# Editing a minibinder against 2-C-methyl-D-erythritol 4-phosphate cytidylyltransferase

The target was 2-C-methyl-D-erythritol 4-phosphate cytidylyltransferase, a bacterial enzyme of isoprenoid precursor synthesis.

Target sequence: MVAPSMTQTPPISPLSPAEARPVPSHSAVSPRLWGLVPCAGTGSRSGAAGPKQYAVLGGRAMVLHTLQALAAVERLAGIQVVVSAGDTFFESAVPPRGAPVFVASCGGATRAGSVLNGLSALLEQGAQAQDWVLVHDAARCLLTAADVDRLIDACQHDAVGGLLALKLPDTLKQEQGGRVAATVDRSDKWLAQTPQMFRIGALQTALRAAGDAVTDEASALEFVGQSPKLVEGSAQNFKVTYPQDFALAAAVLAARV

Starting binder, 91 residues: MSKYKPVYQKSLLYPPDPITDEAVLKAMKLLMNAGIKFFKLTPDGEPEYDEEKNIMIVYAHDKDGQKYRVKVVANVKDDYFKVKVKVFKEE

Predicted structure:
């Protein structure tokens, strides 16, 4: 049964002095925090036979390690995963302990499209535009709860939000024709990581304005004139991208046992 | 052939402790509503709910009169449950 709309306000009785008394402010509800994992990509650079997020590392699919790390973050109210239409991987998956996992088959043509669709899915299930979303790559399976908590602590009172990032550890070279053209000053350079943490509504607006011009959530905020906060990430929070990255990720997981 | 495949699906994978009928029903209603909102559907009537099988179905339509069937199924295990909503175009 579709319940009658309980948003139906009872008829307003004629006002009396008692009805003028103060009522609690609804703005007293603190913003919630949500995870969002775009998971509709194929990972063509990985050499894997199927989508790379489903490749097995340490006895489980890579994405399950990623979801375990996010689910362990007690402050997350839930995690939205976005998969492509027809994807059936999660029909047999066992959920991690911790935050509940939602899976929606609303993957878009691009990563940004999948993120936009994931934000809509969060709002449809009760998230609010002022809530925070932490958008995280499925292929960053070595994320720790401590990394996420550090990001939340740094950003939860910030006007914009921010991202995990890693200062460049090595000298940066500029190429021209397969040769070094220059050494670039690395002192103010960072490698972007995920999660990236923003208000749901602000991120929606930024992604819609930026369209296909951006590769991550932070750059969408930059496109609309905002300056996301840089928060120190971890070298272990690398993105599994190429075939050799799988062996490295597996070694790190094995060392953690 | 495409009308036999869902045009949308969403799952909730939840390990509450303990698992209760109330938690399962709440999750089923949550996903039913998410499916309805995603397509901006108007229900054609009350949901049909089979409590024994944990299946909930509502027929609905969009603003253009396209008909849909929204089906929610819960699968309850010893230490977690899954709820899945599928939305199908009808006609």
């Amino acid at each position: 049964m579709v319940a009658p709309s309980m948003t139906q306000t009872p008829p307003i009785s004629p006002l009396s002095p008692a009805e003028a008394r103060p009522v609690p402010s609804h703005s007293a509800v603190s913003p919630r925090l949500w995870g969002l994992v775009p998971c509709a990509g194929t990972g063509s650079r990985s050499g894997a036979a199927g989508p790379k997020q489903y490749a097995v590392l340490g006895g489980r699919a890579m994405v399950l390690h990623t979801l375990q790390a996010l689910a362990a973050v007690e402050r997350l109210a839930g995690i939205q995963v976005v998969v492509s239409a027809g994807d059936t991987f999660f029909e047999s998956a066992v959920p991690p302990r911790g935050a509940p996992v939602f899976v929606a088959s609303c993957g878009g043509a691009t990563r940004a499209g999948s993120v936009l669709n994931g934000l809509s899915a969060l709002l449809e299930q009760g998230a609010q535009a002022q809530d925070w979303v932490l958008v995280h790559d499925a292929a960053r399976c070595l994320l720790t709860a401590a990394d996420v908590d550090r990001l939340i602590d740094a950003c939860q009172h910030d006007a914009v939000g921010g991202l995990l990032a890693l200062k460049l550890p090595d000298t940066l070279k500029q190429e021209q024709g397969g040769r070094v053209a220059a050494t670039v000053d690395r002192s103010d350079k960072w490698l972007a990581q995920t999660p990236q943490m923003f208000r749901i509504g602000a991120l929606q607006t930024a992604l819609r304005a930026a369209g296909d011009a951006v590769t991550d959530e932070a750059s969408a905020l930059e496109f609309v004139g905002q300056s996301p906060k840089l928060v120190e990430g971890s070298a272990q929070n690398f993105k599994v991208t190429y075939p050799q990255d799988f062996a490295l990720a597996a070694a790190v997981l094995a060392a953690r046992v | 052939m495409s009308k036999y495949k869902p045009v949308y699906q969403k799952s909730l994978l939840y390990p509450p402790d303990p698992i209760t009928d109330e938690a399962v029903l709440k999750a089923m209603k949550l996903l039913m509503n998410a499916g309805i909102k995603f397509f901006k559907l108007t229900p054609d009537g009350e949901p049909e709910y089979d409590e024994e099988k944990n299946i909930m179905i509502v027929y609905a339509h969009d603003k253009d009169g396209q008909k849909y069937r929204v089906k929610v199924v819960a699968n309850v295990k010893d230490d977690y449950f899954k709820v899945k909503v599928k939305v199908f175009k009808e006609e």

The site centred on a target strand, Val101 to Ala104, which paired with the binder's first strand. On one side lay the target's Phe90, Glu91 and a proline-rich loop, facing the binder's loops and fifth strand. On the other, the target's Phe102 and a helix carrying Glu124 and Gln125 faced the binder's first helix.

All structures, and the effect of every edit, were computed rather than measured.

## Round 1: Tyr8 to Phe and Lys37 to Glu

The binder's Tyr8, on the first strand, grazed target Ala104 and Ser105, while Lys37, on the first helix, lay against target Glu124. The predicted verdict on the pair was a large setback.

The variant could not be placed reliably on the target. An acid facing Glu124 may have been repelled, but the lost tyrosine hydroxyl could also have mattered.

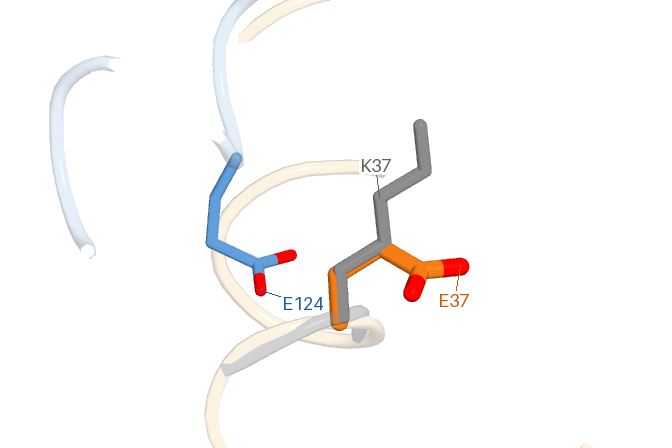
Lys37 to Glu near target Glu124, laid onto the earlier pose, with the old side chain gray, the new one orange and the target blue. In every panel, a dashed line is a polar contact in that particular model; a bond that most other predictions lack is treated as absent in the text.

## Round 2: Gln9 to Glu

The binder's Gln9, on the first strand, hydrogen-bonded to target Ser105, including backbone to backbone. Glutamate here greatly improved predicted binding and entered the running best.

Glu9 only brushed Ser105, but the binder shifted. Its Tyr8 gained a hydrogen bond to target Glu124, its Lys10 left target Ala104 and formed a salt bridge with Glu124, and its Leu12 met target Pro100. The benefit probably came from this reseating.

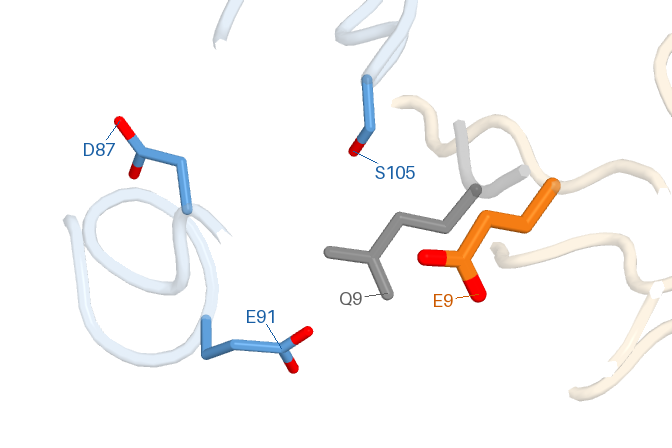
Gln9 to Glu, with target Asp87, Glu91 and Ser105.

## Round 3: Lys86 to Thr

The binder's Lys86, on the fifth strand, had no lasting contact with the target. Predicted binding with threonine worsened, and the edit was dropped.

Thr86 made no contact either, yet the binder moved. Despite some new packing, its Lys10 lost the salt bridge to target Glu124, and its Leu12 and Tyr14 left target Pro100. The contacts did not explain why it moved.

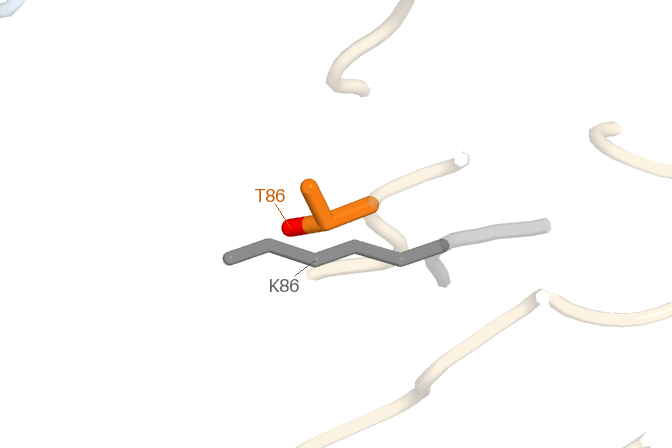
Lys86 to Thr, with no target residue near enough to draw.

## Round 4: Lys37 to Gln and Lys63 to Tyr

The binder's Lys37 now hydrogen-bonded to the backbone of target Leu123 as well as resting on Glu124, while Lys63 sat in a loop clear of the target. Together the edits amounted to a large predicted setback.

Neither new residue held the target, and the binder's Ala34 came off Glu124. Both variants lacking Lys37 had fared badly, suggesting that a long, positive side chain suited this acidic helix end, though neither isolated the position.

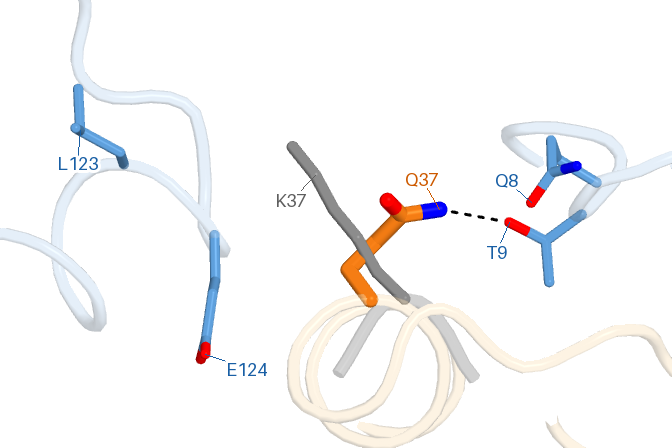
Lys37 to Gln, with target Gln8, Thr9, Leu123 and Glu124.

## Round 5: Leu31 to Phe and Phe38 to Tyr

On the binder's first helix, Leu31 lay against target Phe102 and Phe38 against target Glu124. This combination sharply weakened predicted binding.

No dependable bound arrangement emerged. Both edits added bulk at existing contacts, so crowding at either was plausible.

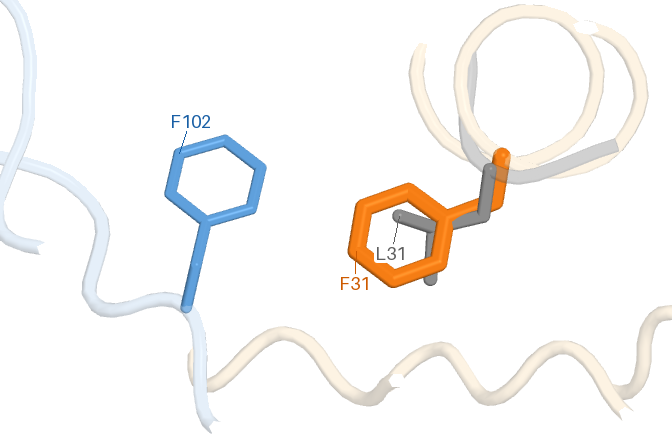
Leu31 to Phe beside target Phe102, laid onto the earlier pose.

## Round 6: Lys10 to Glu and Tyr14 to Arg

On the binder's first strand, Lys10 formed a salt bridge with target Glu124 and hydrogen bonds to Gln125 and the Ala121 backbone. The binder's Tyr14 rested on target Pro100. Binding with both edits was predicted to be far worse.

Glu10 kept the bond to Gln125 and touched Ala104, but lost Ala121 and Glu124. Arg14 only skimmed the target's prolines, and the binder's Glu9 came near the like charge of target Glu91. Charge reversal and lost ring packing may both have contributed.

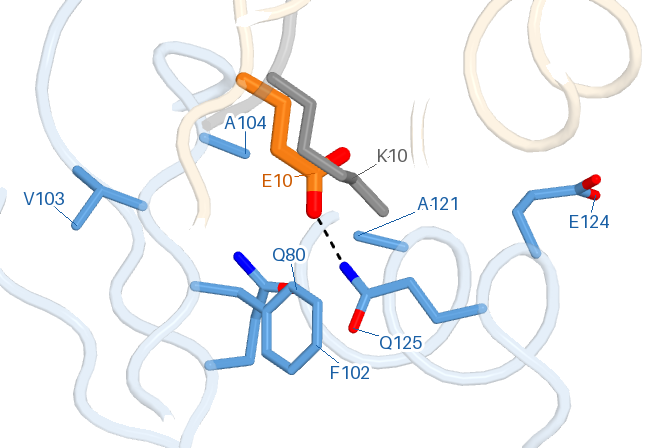
Lys10 to Glu, with target Gln80, Phe102, Ala121, Glu124, Gln125 and neighbours.

## Round 7: Phe39 to Ile

The binder's Phe39, on the first helix, made no steady contact with the target. The computed result for isoleucine was a setback.

Ile39 also stayed clear, but the binder shifted and its Lys37 lost the bond to target Leu123. The ring may have helped position the helix from within the binder.

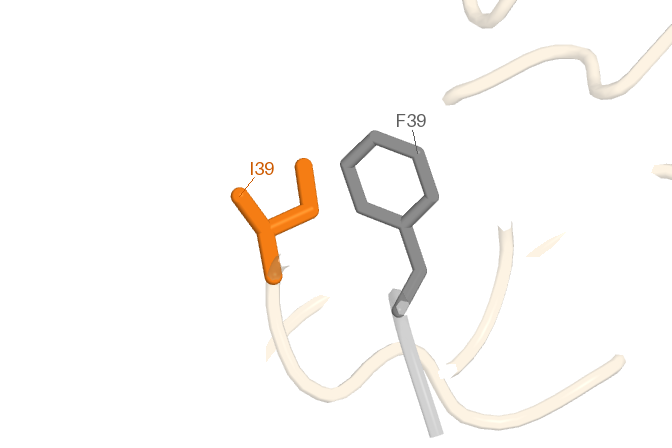
Phe39 to Ile, with no target residue near enough to draw.

## Round 8: Leu30 to Ile

The binder's Leu30, on the first helix, leaned on target Phe102. Its isomer, isoleucine, reduced predicted binding.

Ile30 scarcely reached target Phe102 and Gln125, and the binder's Leu12 lost target Pro100. Leucine branches farther from the backbone, which probably let it cover the ring better.

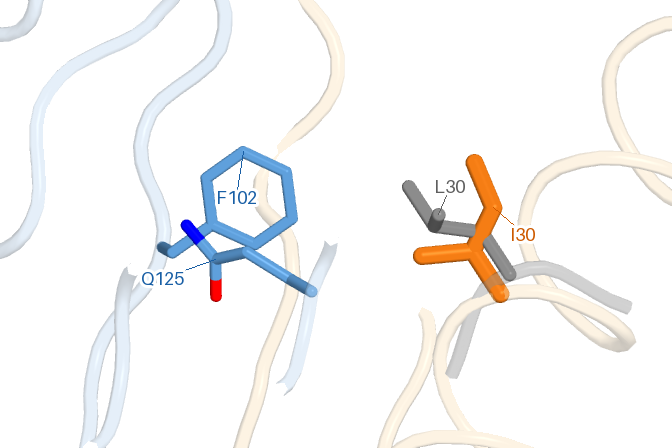
Leu30 to Ile, with target Phe102 and Gln125.

## Round 9: Lys82 to Tyr

The binder's Lys82, on the fifth strand, hydrogen-bonded to the backbone of target Phe90, Glu91 and Ala93. Predicted binding with tyrosine fell steeply.

The variant's placement on the target was uncertain. Lysine's flexible ammonium group suits the exposed carbonyls at a helix end, and a rigid phenol probably could not serve them together.

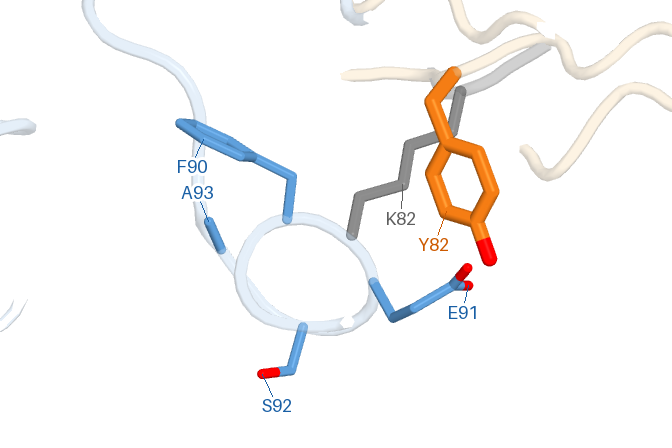
Lys82 to Tyr near target Phe90, Glu91, Ser92 and Ala93, laid onto the earlier pose.

## Round 10: Asn33 to Leu

The binder's Asn33, on the first helix, had no persistent partner on the target. Leucine brought a large predicted setback.

Leu33 found no partner either. The binder shifted, its Leu13 gaining packing on target Phe90, Val101 and Val103 while its Tyr14 left Pro100. These contacts did not account for the size of the loss.

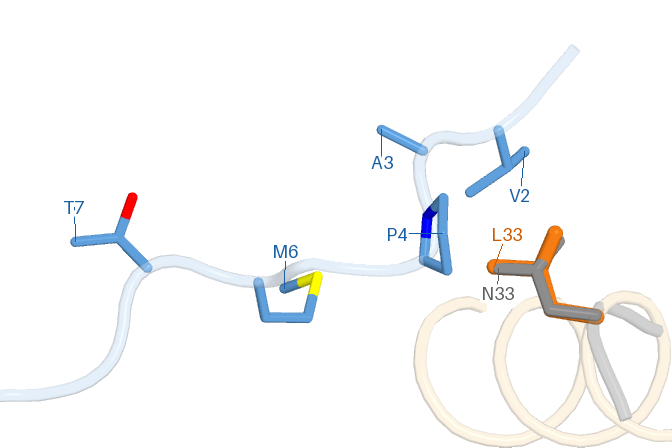
Asn33 to Leu, with target Val2, Ala3, Pro4, Met6 and Thr7.

## Round 11: Pro15 to Phe and Lys29 to Ile

The binder's Pro15, in the loop after the first strand, touched target Pro95 and Arg97, while Lys29, on the first helix, had no regular contact. The pair improved predicted binding, and both joined Glu9 in the running best.

Phe15 added target Pro96 to the old contacts, and Ile29 met target Ala20 and Arg21. As the pose adjusted, the binder's Tyr14 reached target Ala99 and its Asp17 formed a salt bridge with Arg97. Aromatic rings pack well on prolines, but the gain could not be assigned to either edit alone.

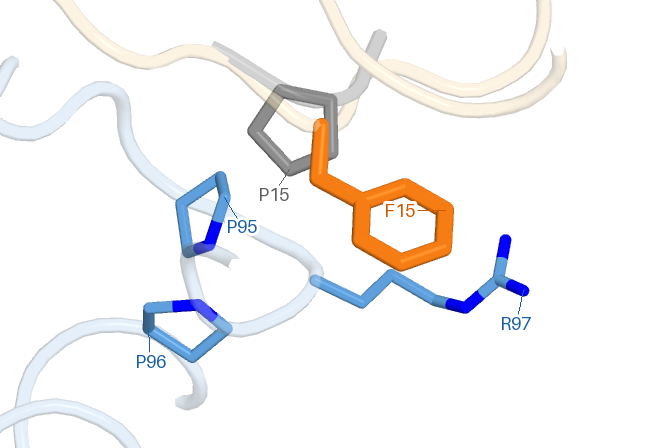
Pro15 to Phe with target Pro95, Pro96 and Arg97, the old binder laid onto the new pose.

## Round 12: Phe38 to His

The binder's Phe38 lay against target Glu124, a nonpolar ring beside an acid. Predicted binding with histidine improved, and the edit was carried forward.

In a shifted pose, His38 kept the packing and added a hydrogen bond to Glu124. Tyrosine, also a donor, had been part of a large setback in round 5, so histidine's compactness may have mattered, unless Phe31 caused that earlier loss.

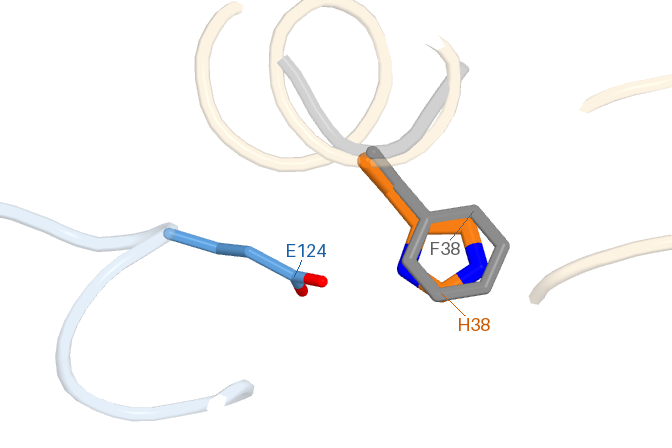
Phe38 to His, with target Glu124.

## Round 13: Tyr14 to Arg

The binder's Tyr14 now covered target Ala99 and Pro100. Arginine, this time on its own, was a predicted setback.

Arg14 again just grazed target Pro95 and Pro100, and the binder moved, taking its Phe15 off Pro96. This nonpolar stretch of the target loop apparently preferred a ring to a flexible, charged chain.

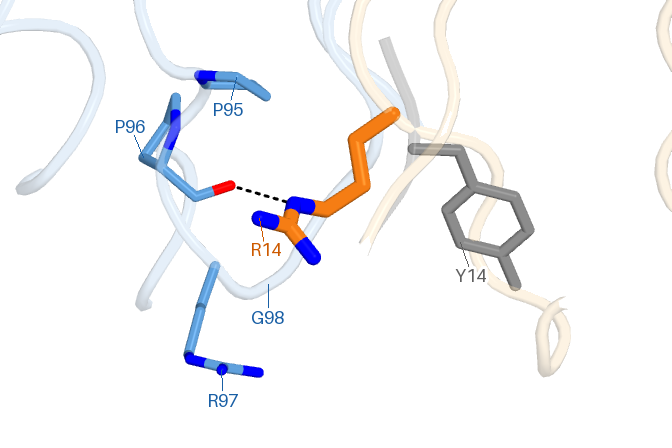
Tyr14 to Arg with target Pro95, Pro96, Arg97 and Gly98, the old binder laid onto the new pose.

## Round 14: Ser11 to Tyr

The binder's Ser11 paired through its backbone with target Val103. Tyrosine here lowered predicted binding.

Tyr11 preserved the pairing and added side-chain contact with Val103. However, the binder shifted, its Glu9 approached target Glu91, and its Lys82 lost the bond to target Phe90. The displacement seemingly cost more than the packing returned.

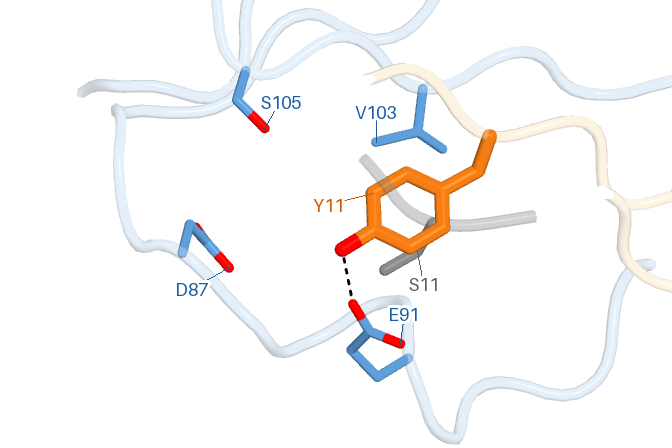
Ser11 to Tyr, with target Asp87, Glu91, Val103 and Ser105.

## Round 15: Lys26 to Arg

The binder's Lys26, on the first helix, did not steadily touch the target. Predicted binding with arginine held about level, and the running best kept lysine.

Arg26 likewise made no lasting contact, as might be expected of a swap that preserved charge outside the interface.

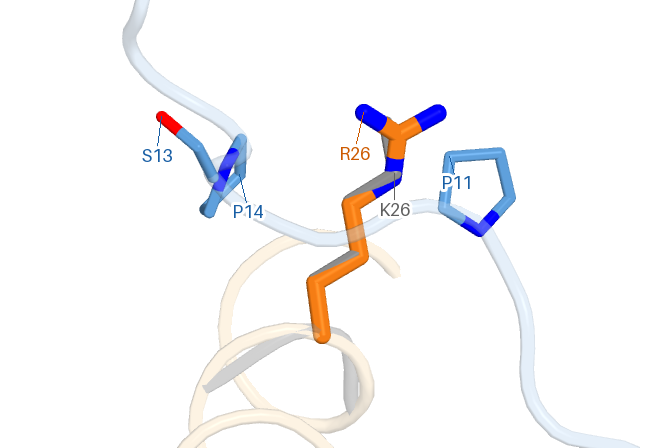
Lys26 to Arg with target Pro11, Ser13 and Pro14, the old binder laid onto the new pose.

## Round 16: Leu31 to Val

The binder's Leu31 still sat against target Phe102. The prediction for valine was a large setback.

Val31 fell short of the target, and the binder shifted, breaking the bonds from its Tyr8 to target Glu124 and from its Lys37 to target Leu123. Together with the paired phenylalanine edit in round 5, this suggested a space sized for leucine.

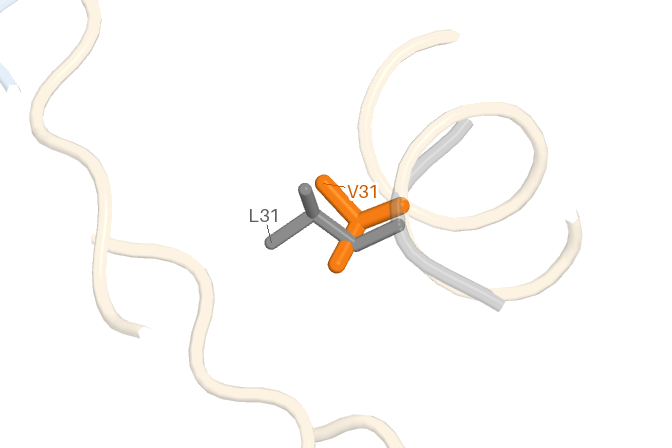
Leu31 to Val, the old binder laid onto the new pose, with no target residue near enough to draw.

## Round 17: Leu30 to Arg

The binder's Leu30 rested on target Phe102 and Gln125. Arginine weakened predicted binding and was not kept.

In a shifted pose, Arg30 retained Phe102 and hydrogen-bonded to the Gln125 backbone, but came close to target Arg32. Repulsion may have outweighed the new bond. As with isoleucine, leucine's shape and neutrality seemed the better match.

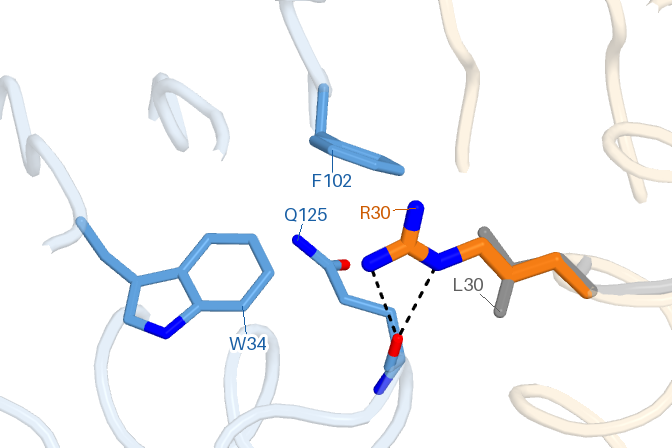
Leu30 to Arg with target Trp34, Phe102 and Gln125, the old binder laid onto the new pose.

## The resulting design

The best design overall came from round 12 and carried Gln9 to Glu, Pro15 to Phe, Lys29 to Ile and Phe38 to His. Its predicted binding was far better than the start's, and its interface was modelled with confidence.

Final sequence: MSKYKPVYEKSLLYFPDPITDEAVLKAMILLMNAGIKHFKLTPDGEPEYDEEKNIMIVYAHDKDGQKYRVKVVANVKDDYFKVKVKVFKEE

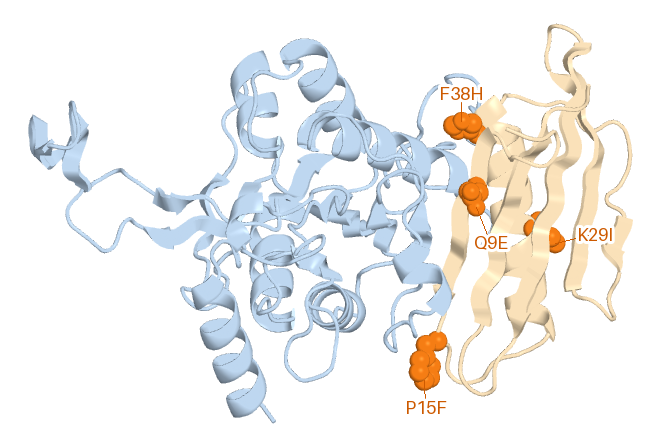
The whole final complex, target pale blue and binder pale orange, with side chains that differ from the start as orange spheres.

## What this target wants

The predictions favored a binder strand paired with target Val101 and Val103 through Leu13 and a small Ser11. Glutamate at binder position 9 was preferred to glutamine, apparently for the pose it allowed. Target Phe102 was best covered by the binder's leucines at 12, 30 and 31, and the proline-rich loop by rings at 14, 15 and 80, with binder Asp17 meeting target Arg97.

Both target helix ends favored hydrogen-bond donors. The binder's Tyr8, Lys10, Lys37 and His38 served the region around target Glu124, its Lys82 bound the backbone at target Phe90 and Glu91, and its Lys84 paired with the Glu91 side chain.

The predictions argued against replacing Lys82 with a ring, reshaping leucines 30 and 31, adding bulk at 11 or putting arginine at 14. Acids at binder positions 10 and 37 also looked unfavorable, though they were tried only alongside other edits. Even positions without steady target contact called for care, since edits at 33, 39 and 86 each moved the binder and weakened predicted binding.